Side-chain swaps in a minibinder against a cupin domain-containing protein

A tryptophan on a helix was the most distinctive residue of the site examined on the target, a cupin domain-containing protein from Enterobacteriaceae. Much of the remaining site consisted of strands and their flanking loops. All structures and binding outcomes described here were computed, and none was measured experimentally.

Target sequence: MKTSTHLFTRKSTECPDLATTFLDGSSRNAVILHSSAIGIGTYNPGWRWSLHAGTMTGKPSERHVGYIISGEMMVRDSDGNENLVHAGEAFEVAENHDAWVVGDTPCVALDFIHLLR

Starting 82-residue minibinder: SEWEKLRASFSKADQKKMEKVAKILAKKYKARKLTFNFLKKVFKKYNVDKEQGEVVFGLVADYSDEDDSRAEALFLLLYFPP

A model of the two together, with the target as the first chain:
Amino acid sequence: MKTSTHLFTRKSTECPDLATTFLDGSSRNAVILHSSAIGIGTYNPGWRWSLHAGTMTGKPSERHVGYIISGEMMVRDSDGNENLVHAGEAFEVAENHDAWVVGDTPCVALDFIHLLR
Amino acid sequence: SEWEKLRASFSKADQKKMEKVAKILAKKYKARKLTFNFLKKVFKKYNVDKEQGEVVFGLVADYSDEDDSRAEALFLLLYFPP
Repeated sequence: MKTSTHLFTRKSTECPDLATTFLDGSSRNAVILHSSAIGIGTYNPGWRWSLHAGTMTGKPSERHVGYIISGEMMVRDSDGNENLVHAGEAFEVAENHDAWVVGDTPCVALDFIHLLR
Repeated sequence: SEWEKLRASFSKADQKKMEKVAKILAKKYKARKLTFNFLKKVFKKYNVDKEQGEVVFGLVADYSDEDDSRAEALFLLLYFPP
């Protein structure tokens, strides 16, 4: 493992480290900073994690931290409780959740991943 | 490092496979053209499982002059989609 000497890091999601197109055509761009990765996604109406994202890897969802920029996202936790998250809201959900875009409005959202060092 | 120890546990044939895959991915990564969809297609084509994937990402970081945190980030993004 290399030690880091980075004091300041800057990246644009318009030139991502990793781009993803989900099975329904929704998209996510991720940038990898020093201690964190940040994604920004544009999730189409009808996007559902369990149908369009989880099936790409066959892995269950992990603890997720997000922030909704526009639109709305329904989040169903592992107990089956559903919580609607609105634009301007941050949320955190434990592993083994599902999530989907409600209504006809696309959801634009950030996500935050802590990188272990 | 942990991925280097894991690499050493595989056969020479598997190590050559992982190096070939890592070179393919590193070319895309360095060109800022790596996509998750391309990555999954390559892993399926070469039958790369989870443990081999961990080694592959270490090699991609190494070939790209990136530190091990980059390899860890790529591994996490593969196994923990949003």

In the starting model, binder residues R32 to F36 ran alongside target C15 to T20, the binder's fifth helix covered target I32, and its tail reached the tryptophan, W49. Each candidate carried one or more swaps in the binder and was compared with the current lead, initially the starting design.

The first candidate carried N37→L, in the third helix, where the asparagine grazed target T21 and M56. Predicted target engagement was reduced relative to the current lead. The complex could not be modelled reliably, and the asparagine's faint contacts offered little explanation.

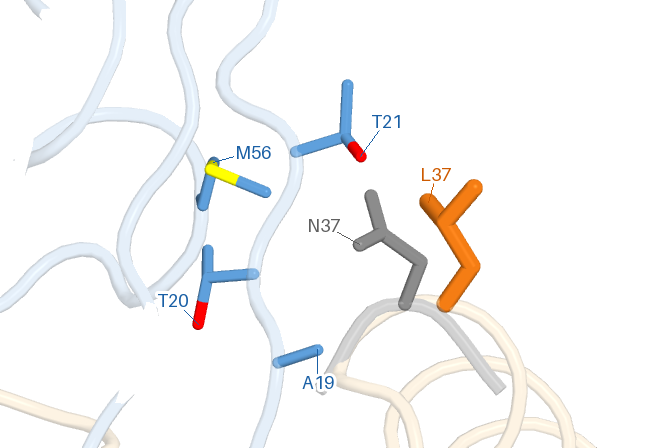
The N37→L swap near target A19, T20, T21 and M56, with the old side chain in gray, the new one in orange and target residues in blue. These views use one predicted model apiece and draw its polar contacts as dashes; the discussion ignores those that don't recur across predictions.

K40→G removed a third-helix side chain that only brushed target M56. Compared with the current lead, it produced looser predicted binding, with no dependable placement on the target. Glycine favors helices poorly, so the cost may have come from destabilizing the binder.

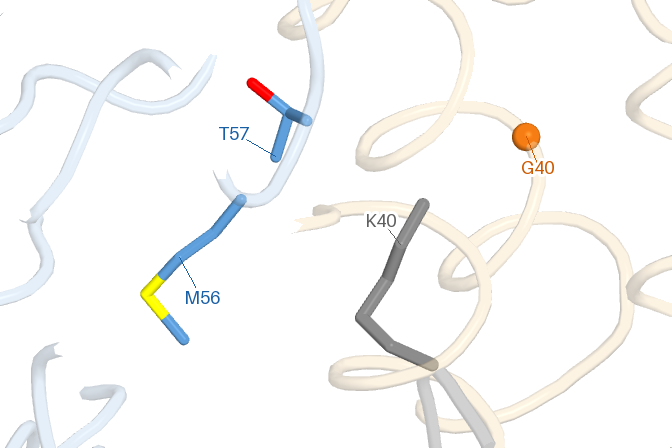
K40→G, laid onto the earlier design's pose, near target M56 and T57.

R32→F + F36→I altered a loop and the adjoining third helix. The arginine had formed a salt bridge with target D17 and hydrogen bonds to the backbone of C15 and P16; the phenylalanine had lain against target T20 and M56, its backbone bonded to that of A19. The pair left the binder's predicted hold looser, and its position uncertain. Lost polar bonds or lost aromatic packing could each have been responsible.

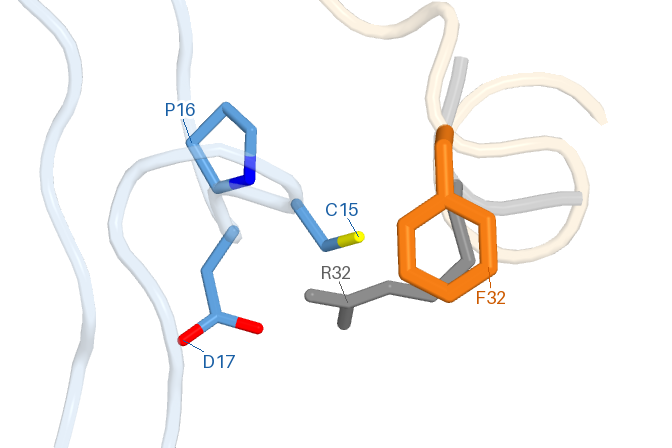
The R32→F swap with target C15, P16 and D17.

The binder was next altered by N37→R + F80→S, replacing the asparagine near target T21 and M56 and a tail phenylalanine that rested on target E62. Its modelled grip was thereby loosened. No trustworthy arrangement emerged, and the loss could not be assigned to either swap alone.

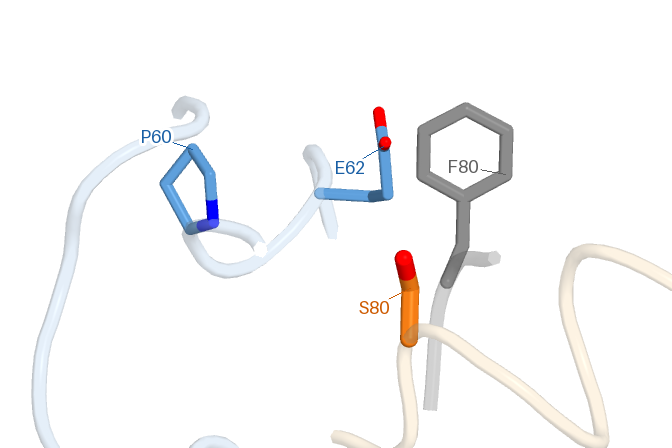
The F80→S swap with target P60 and E62.

F36→H changed only the ring lying against target T20 and M56. Its computed effect was to reduce target engagement. The new contacts could not be established, but a smaller, more polar ring plausibly suited the methionine's nonpolar surface less well.

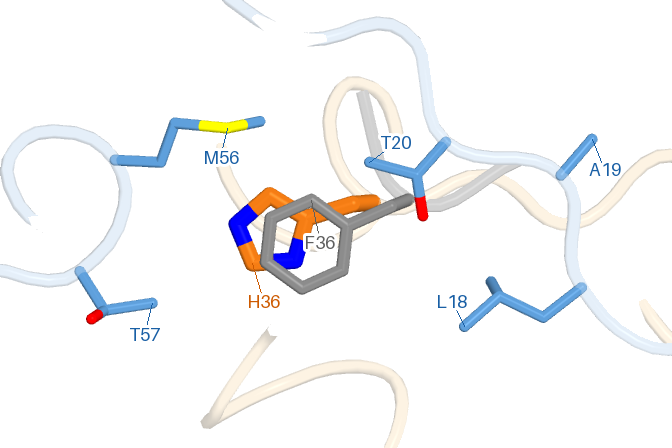
F36→H among target L18, A19, T20, M56 and T57.

L39→I exchanged a third-helix leucine that had no persistent target contact for its isomer. Compared with the current lead, this produced tighter predicted binding, and the candidate became the new lead. The isoleucine made only glancing contact with target L18, so the gain may instead have reflected better packing of the helix within the binder.

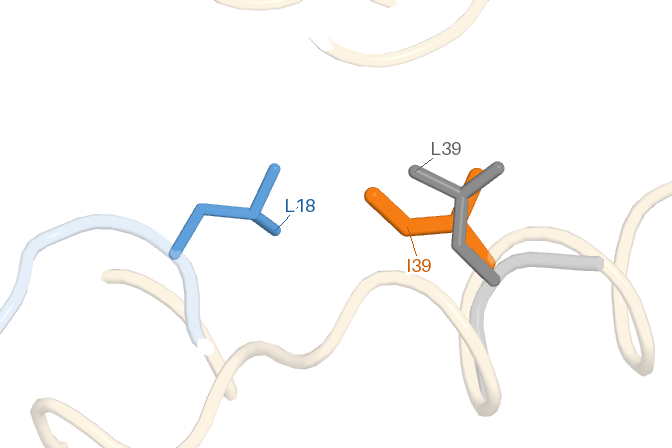
L39→I beside target L18.

F80→Y added a hydroxyl to the tail ring resting on target E62. The swap left the predicted hold about as it was and was not carried forward. Tyrosine met the same glutamate, suggesting that the ring supplied the contact and the hydroxyl added little.

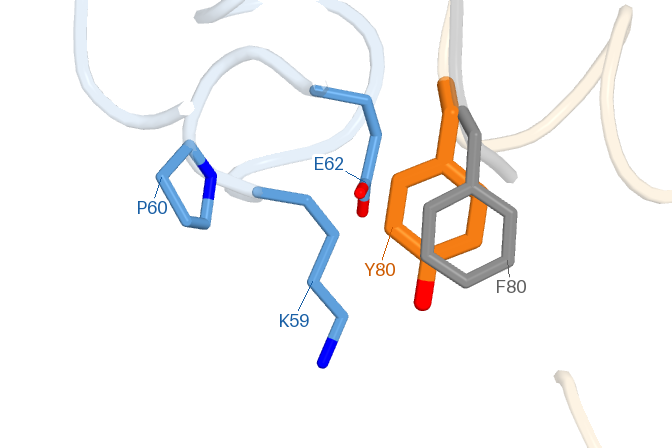
F80→Y near target K59, P60 and E62.

The binder was then altered by K50→E, reversing a fourth-helix charge that sat close to target K59. Its predicted grip was tightened, and the swap joined L39→I in the current lead. The glutamate formed a salt bridge with that lysine, so the likely benefit was the conversion of repulsion into attraction.

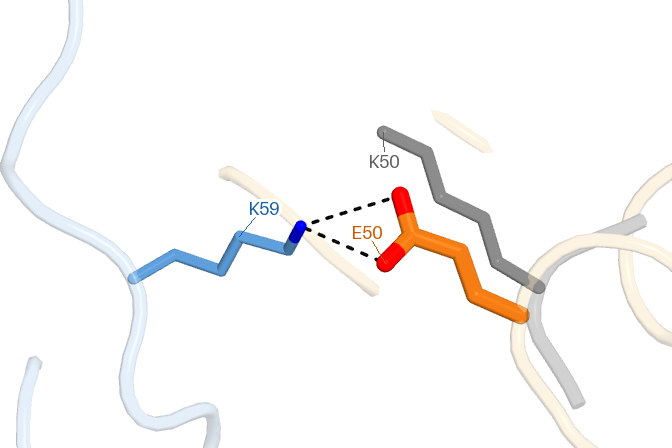
K50→E opposite target K59.

Y79→D replaced a fifth-helix tyrosine that skimmed target T57 and K59. Modelled engagement was comparable to that of the current lead, which was retained. The aspartate formed a salt bridge with target K59, but perhaps added little because binder E50 already paired with that charge.

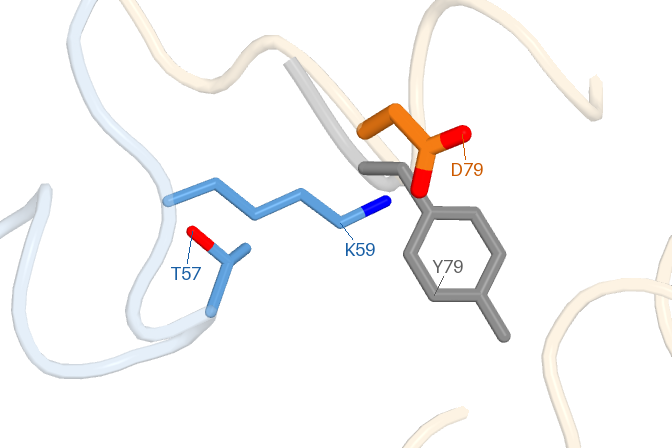
Y79→D near target T57 and K59.

Y29→K changed a second-helix tyrosine in light contact with target D17. It produced looser predicted binding than the current lead. The lysine found no lasting partner, and binder R32 lost its packing and salt bridge with target D17, although it also moved clear of target K11. The added positive charge may have displaced the arginine.

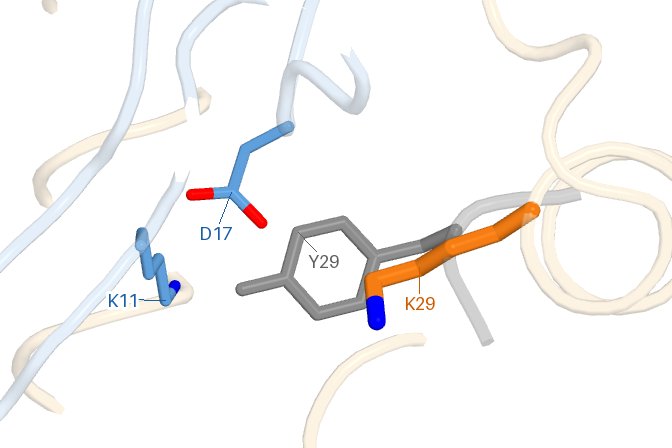
Y29→K near target K11 and D17.

Y79→S + P82→Y replaced the tyrosine bordering target T57 and K59 together with the terminal proline, which contacted target R28, H64 and D111 and hydrogen-bonded through its backbone to W49. The pair left the expected hold essentially unchanged and was not kept. The serine grazed target K59, the new tyrosine settled against target Y43, W47, W49 and H64, and binder P81 gained contact with target A53. The tail appeared to have traded one set of contacts for another of similar value.

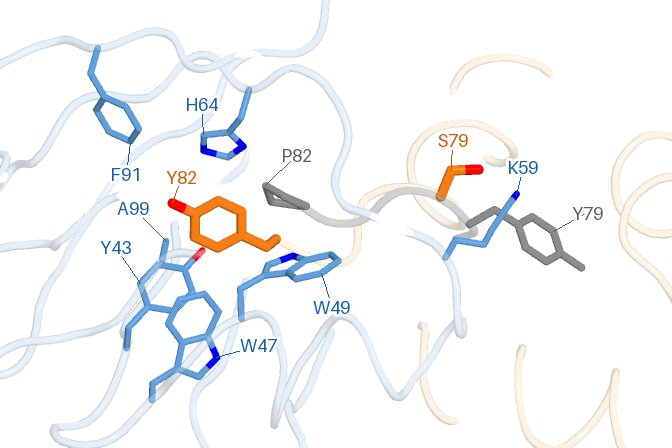
Y79→S + P82→Y with target Y43, W47, W49, K59 and H64.

The fifth helix was altered by L77→E, where the leucine sat on target L18, A30 and I32. The binder's predicted grip stayed much as it was, and the lead kept its leucine. The glutamate still touched target L18 and formed a salt bridge with target R28, while binder F36 lost a contact with target T57. The new charge pair may have offset the lost hydrophobic packing.

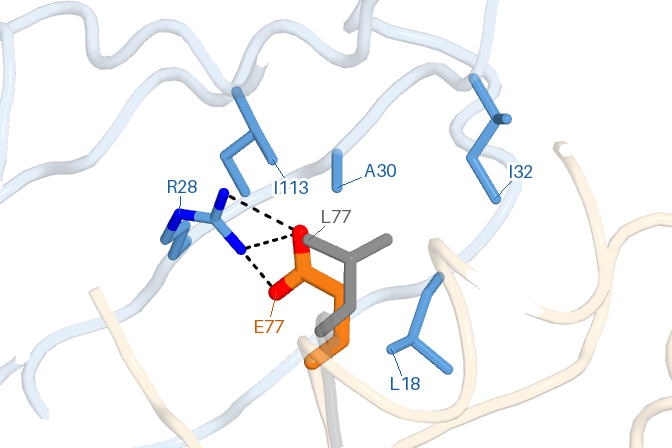
L77→E among target L18, R28, A30, I32 and I113.

E50→D shortened the acidic side chain paired with target K59. Predicted engagement was comparable to that of the current lead, so glutamate stayed. Aspartate preserved the salt bridge, while binder L78 took over from L77 against target L18. Charge seemed to matter more than reach at this position.

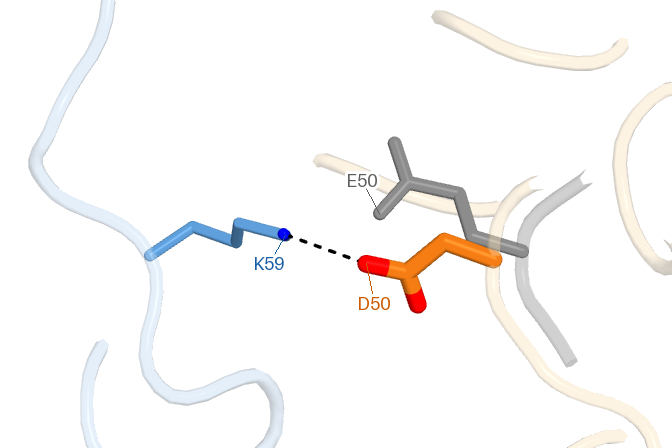
E50→D opposite target K59.

T35→I changed the loop threonine lying against target A19. Compared with the current lead, it produced far looser predicted binding, and the binder could no longer be placed with confidence. That modest contact did not explain so large a loss. Possibly the threonine hydroxyl stabilized the start of the third helix, or the larger isoleucine crowded the neighboring backbone pairing.

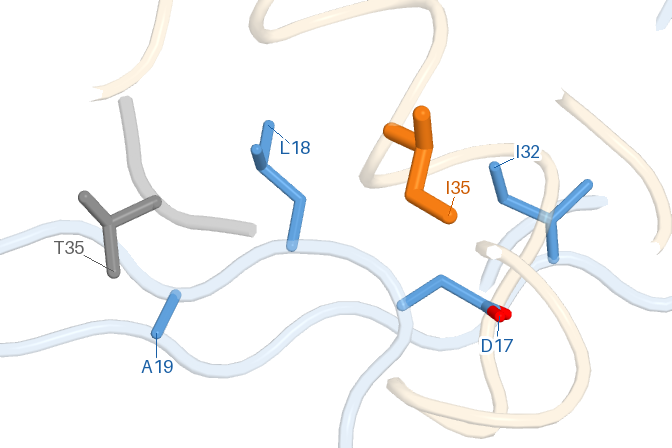
T35→I, laid onto the earlier design's pose, near target D17, L18, A19 and I32.

E50→Y put a neutral aromatic residue in place of the glutamate bridged to target K59. It left the modelled hold looser than that of the current lead. The ring leaned against the lysine, but this contact apparently could not replace the attraction offered by either acidic residue.

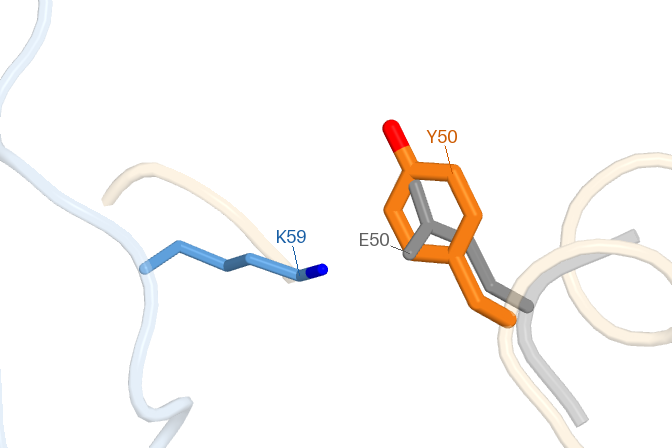
E50→Y opposite target K59.

The binder was altered by R70→L + E72→Y, both in the fifth helix. In the current lead, the arginine touched target I32 and hydrogen-bonded to the backbone of L33 and H34, while the glutamate lay against target L116 and bonded to its backbone. The predicted grip was greatly tightened, and both swaps were carried forward.

The leucine kept the contact with target I32, and the tyrosine lay across target L115 and R117. New hydrogen bonds linked binder Y29 to target D17, and binder D67 and S69 to target H34. Binder R32 no longer sat near the like charge of target K11, while binder F36 and L77 lost contact with target T57 and A30, respectively. A better hydrophobic match probably helped reseat the helix, although neither swap was tested alone.

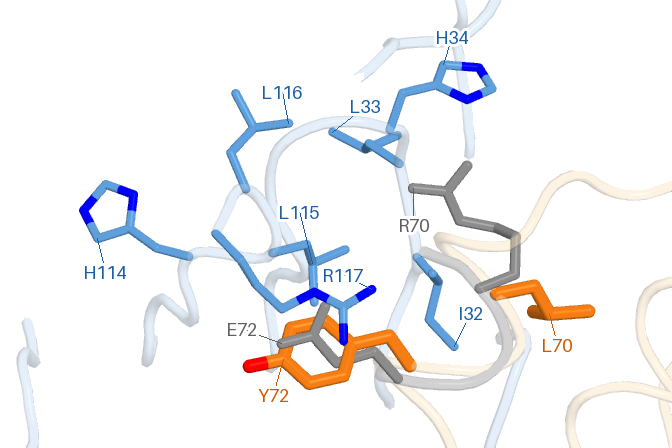
R70→L + E72→Y with target I32 to H34 and H114 to R117.

Y29→R replaced the tyrosine that now rested on target D17 and hydrogen-bonded to it. Predicted engagement was reduced relative to the current lead. The arginine formed a salt bridge with D17 but also approached the positive target K11, and binder R32 and N37 lost their hydrogen bonds to the backbone of target P16 and T21, respectively. As with lysine, a positive charge here seemed to disturb the neighboring contacts.

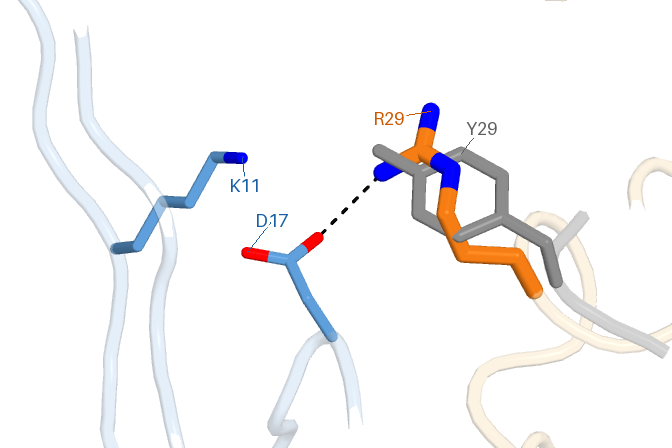
Y29→R near target K11 and D17.

The best design overall carried L39→I + K50→E + R70→L + E72→Y. It was predicted to bind far better than the starting design, and its interface was modelled with confidence.

Final sequence: SEWEKLRASFSKADQKKMEKVAKILAKKYKARKLTFNFIKKVFKKYNVDEEQGEVVFGLVADYSDEDDSLAYALFLLLYFPP

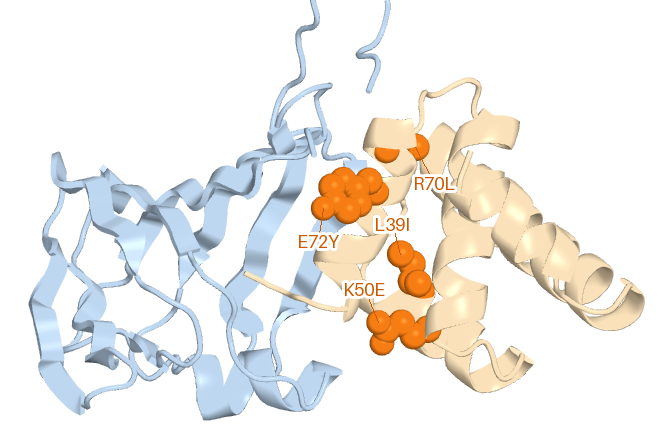
The whole final complex, with the target in pale blue, the binder in pale orange and side chains that differ from the start as orange spheres.

Taken together, the predictions favored a binder that paired its backbone with the target strand at A19, through binder L34 and F36. Along this stretch they favored a small polar threonine at binder position 35, a nonpolar aromatic ring at 36 and isoleucine at 39, with binder R32 and a neutral Y29 sharing target D17. Histidine at 36, a positive charge at 29, leucine at 37, glycine at 40 and especially isoleucine at 35 were the binder choices to avoid.

Elsewhere, the predictions favored an acid of either length at binder position 50, opposite target K59, over lysine or tyrosine. They also favored a largely hydrophobic fifth-helix face, with binder L70 and Y72, supported only as a pair, joining A73, L74 and L77 over target L18, I32, I113 and L115. Binder position 77 tolerated a glutamate within reach of target R28. Binder positions 79, 80 and 82 accepted several alternatives without predicted gain, and the best design kept its original tail, with an aromatic ring against target E62 and a terminal proline bonded through its backbone to target W49.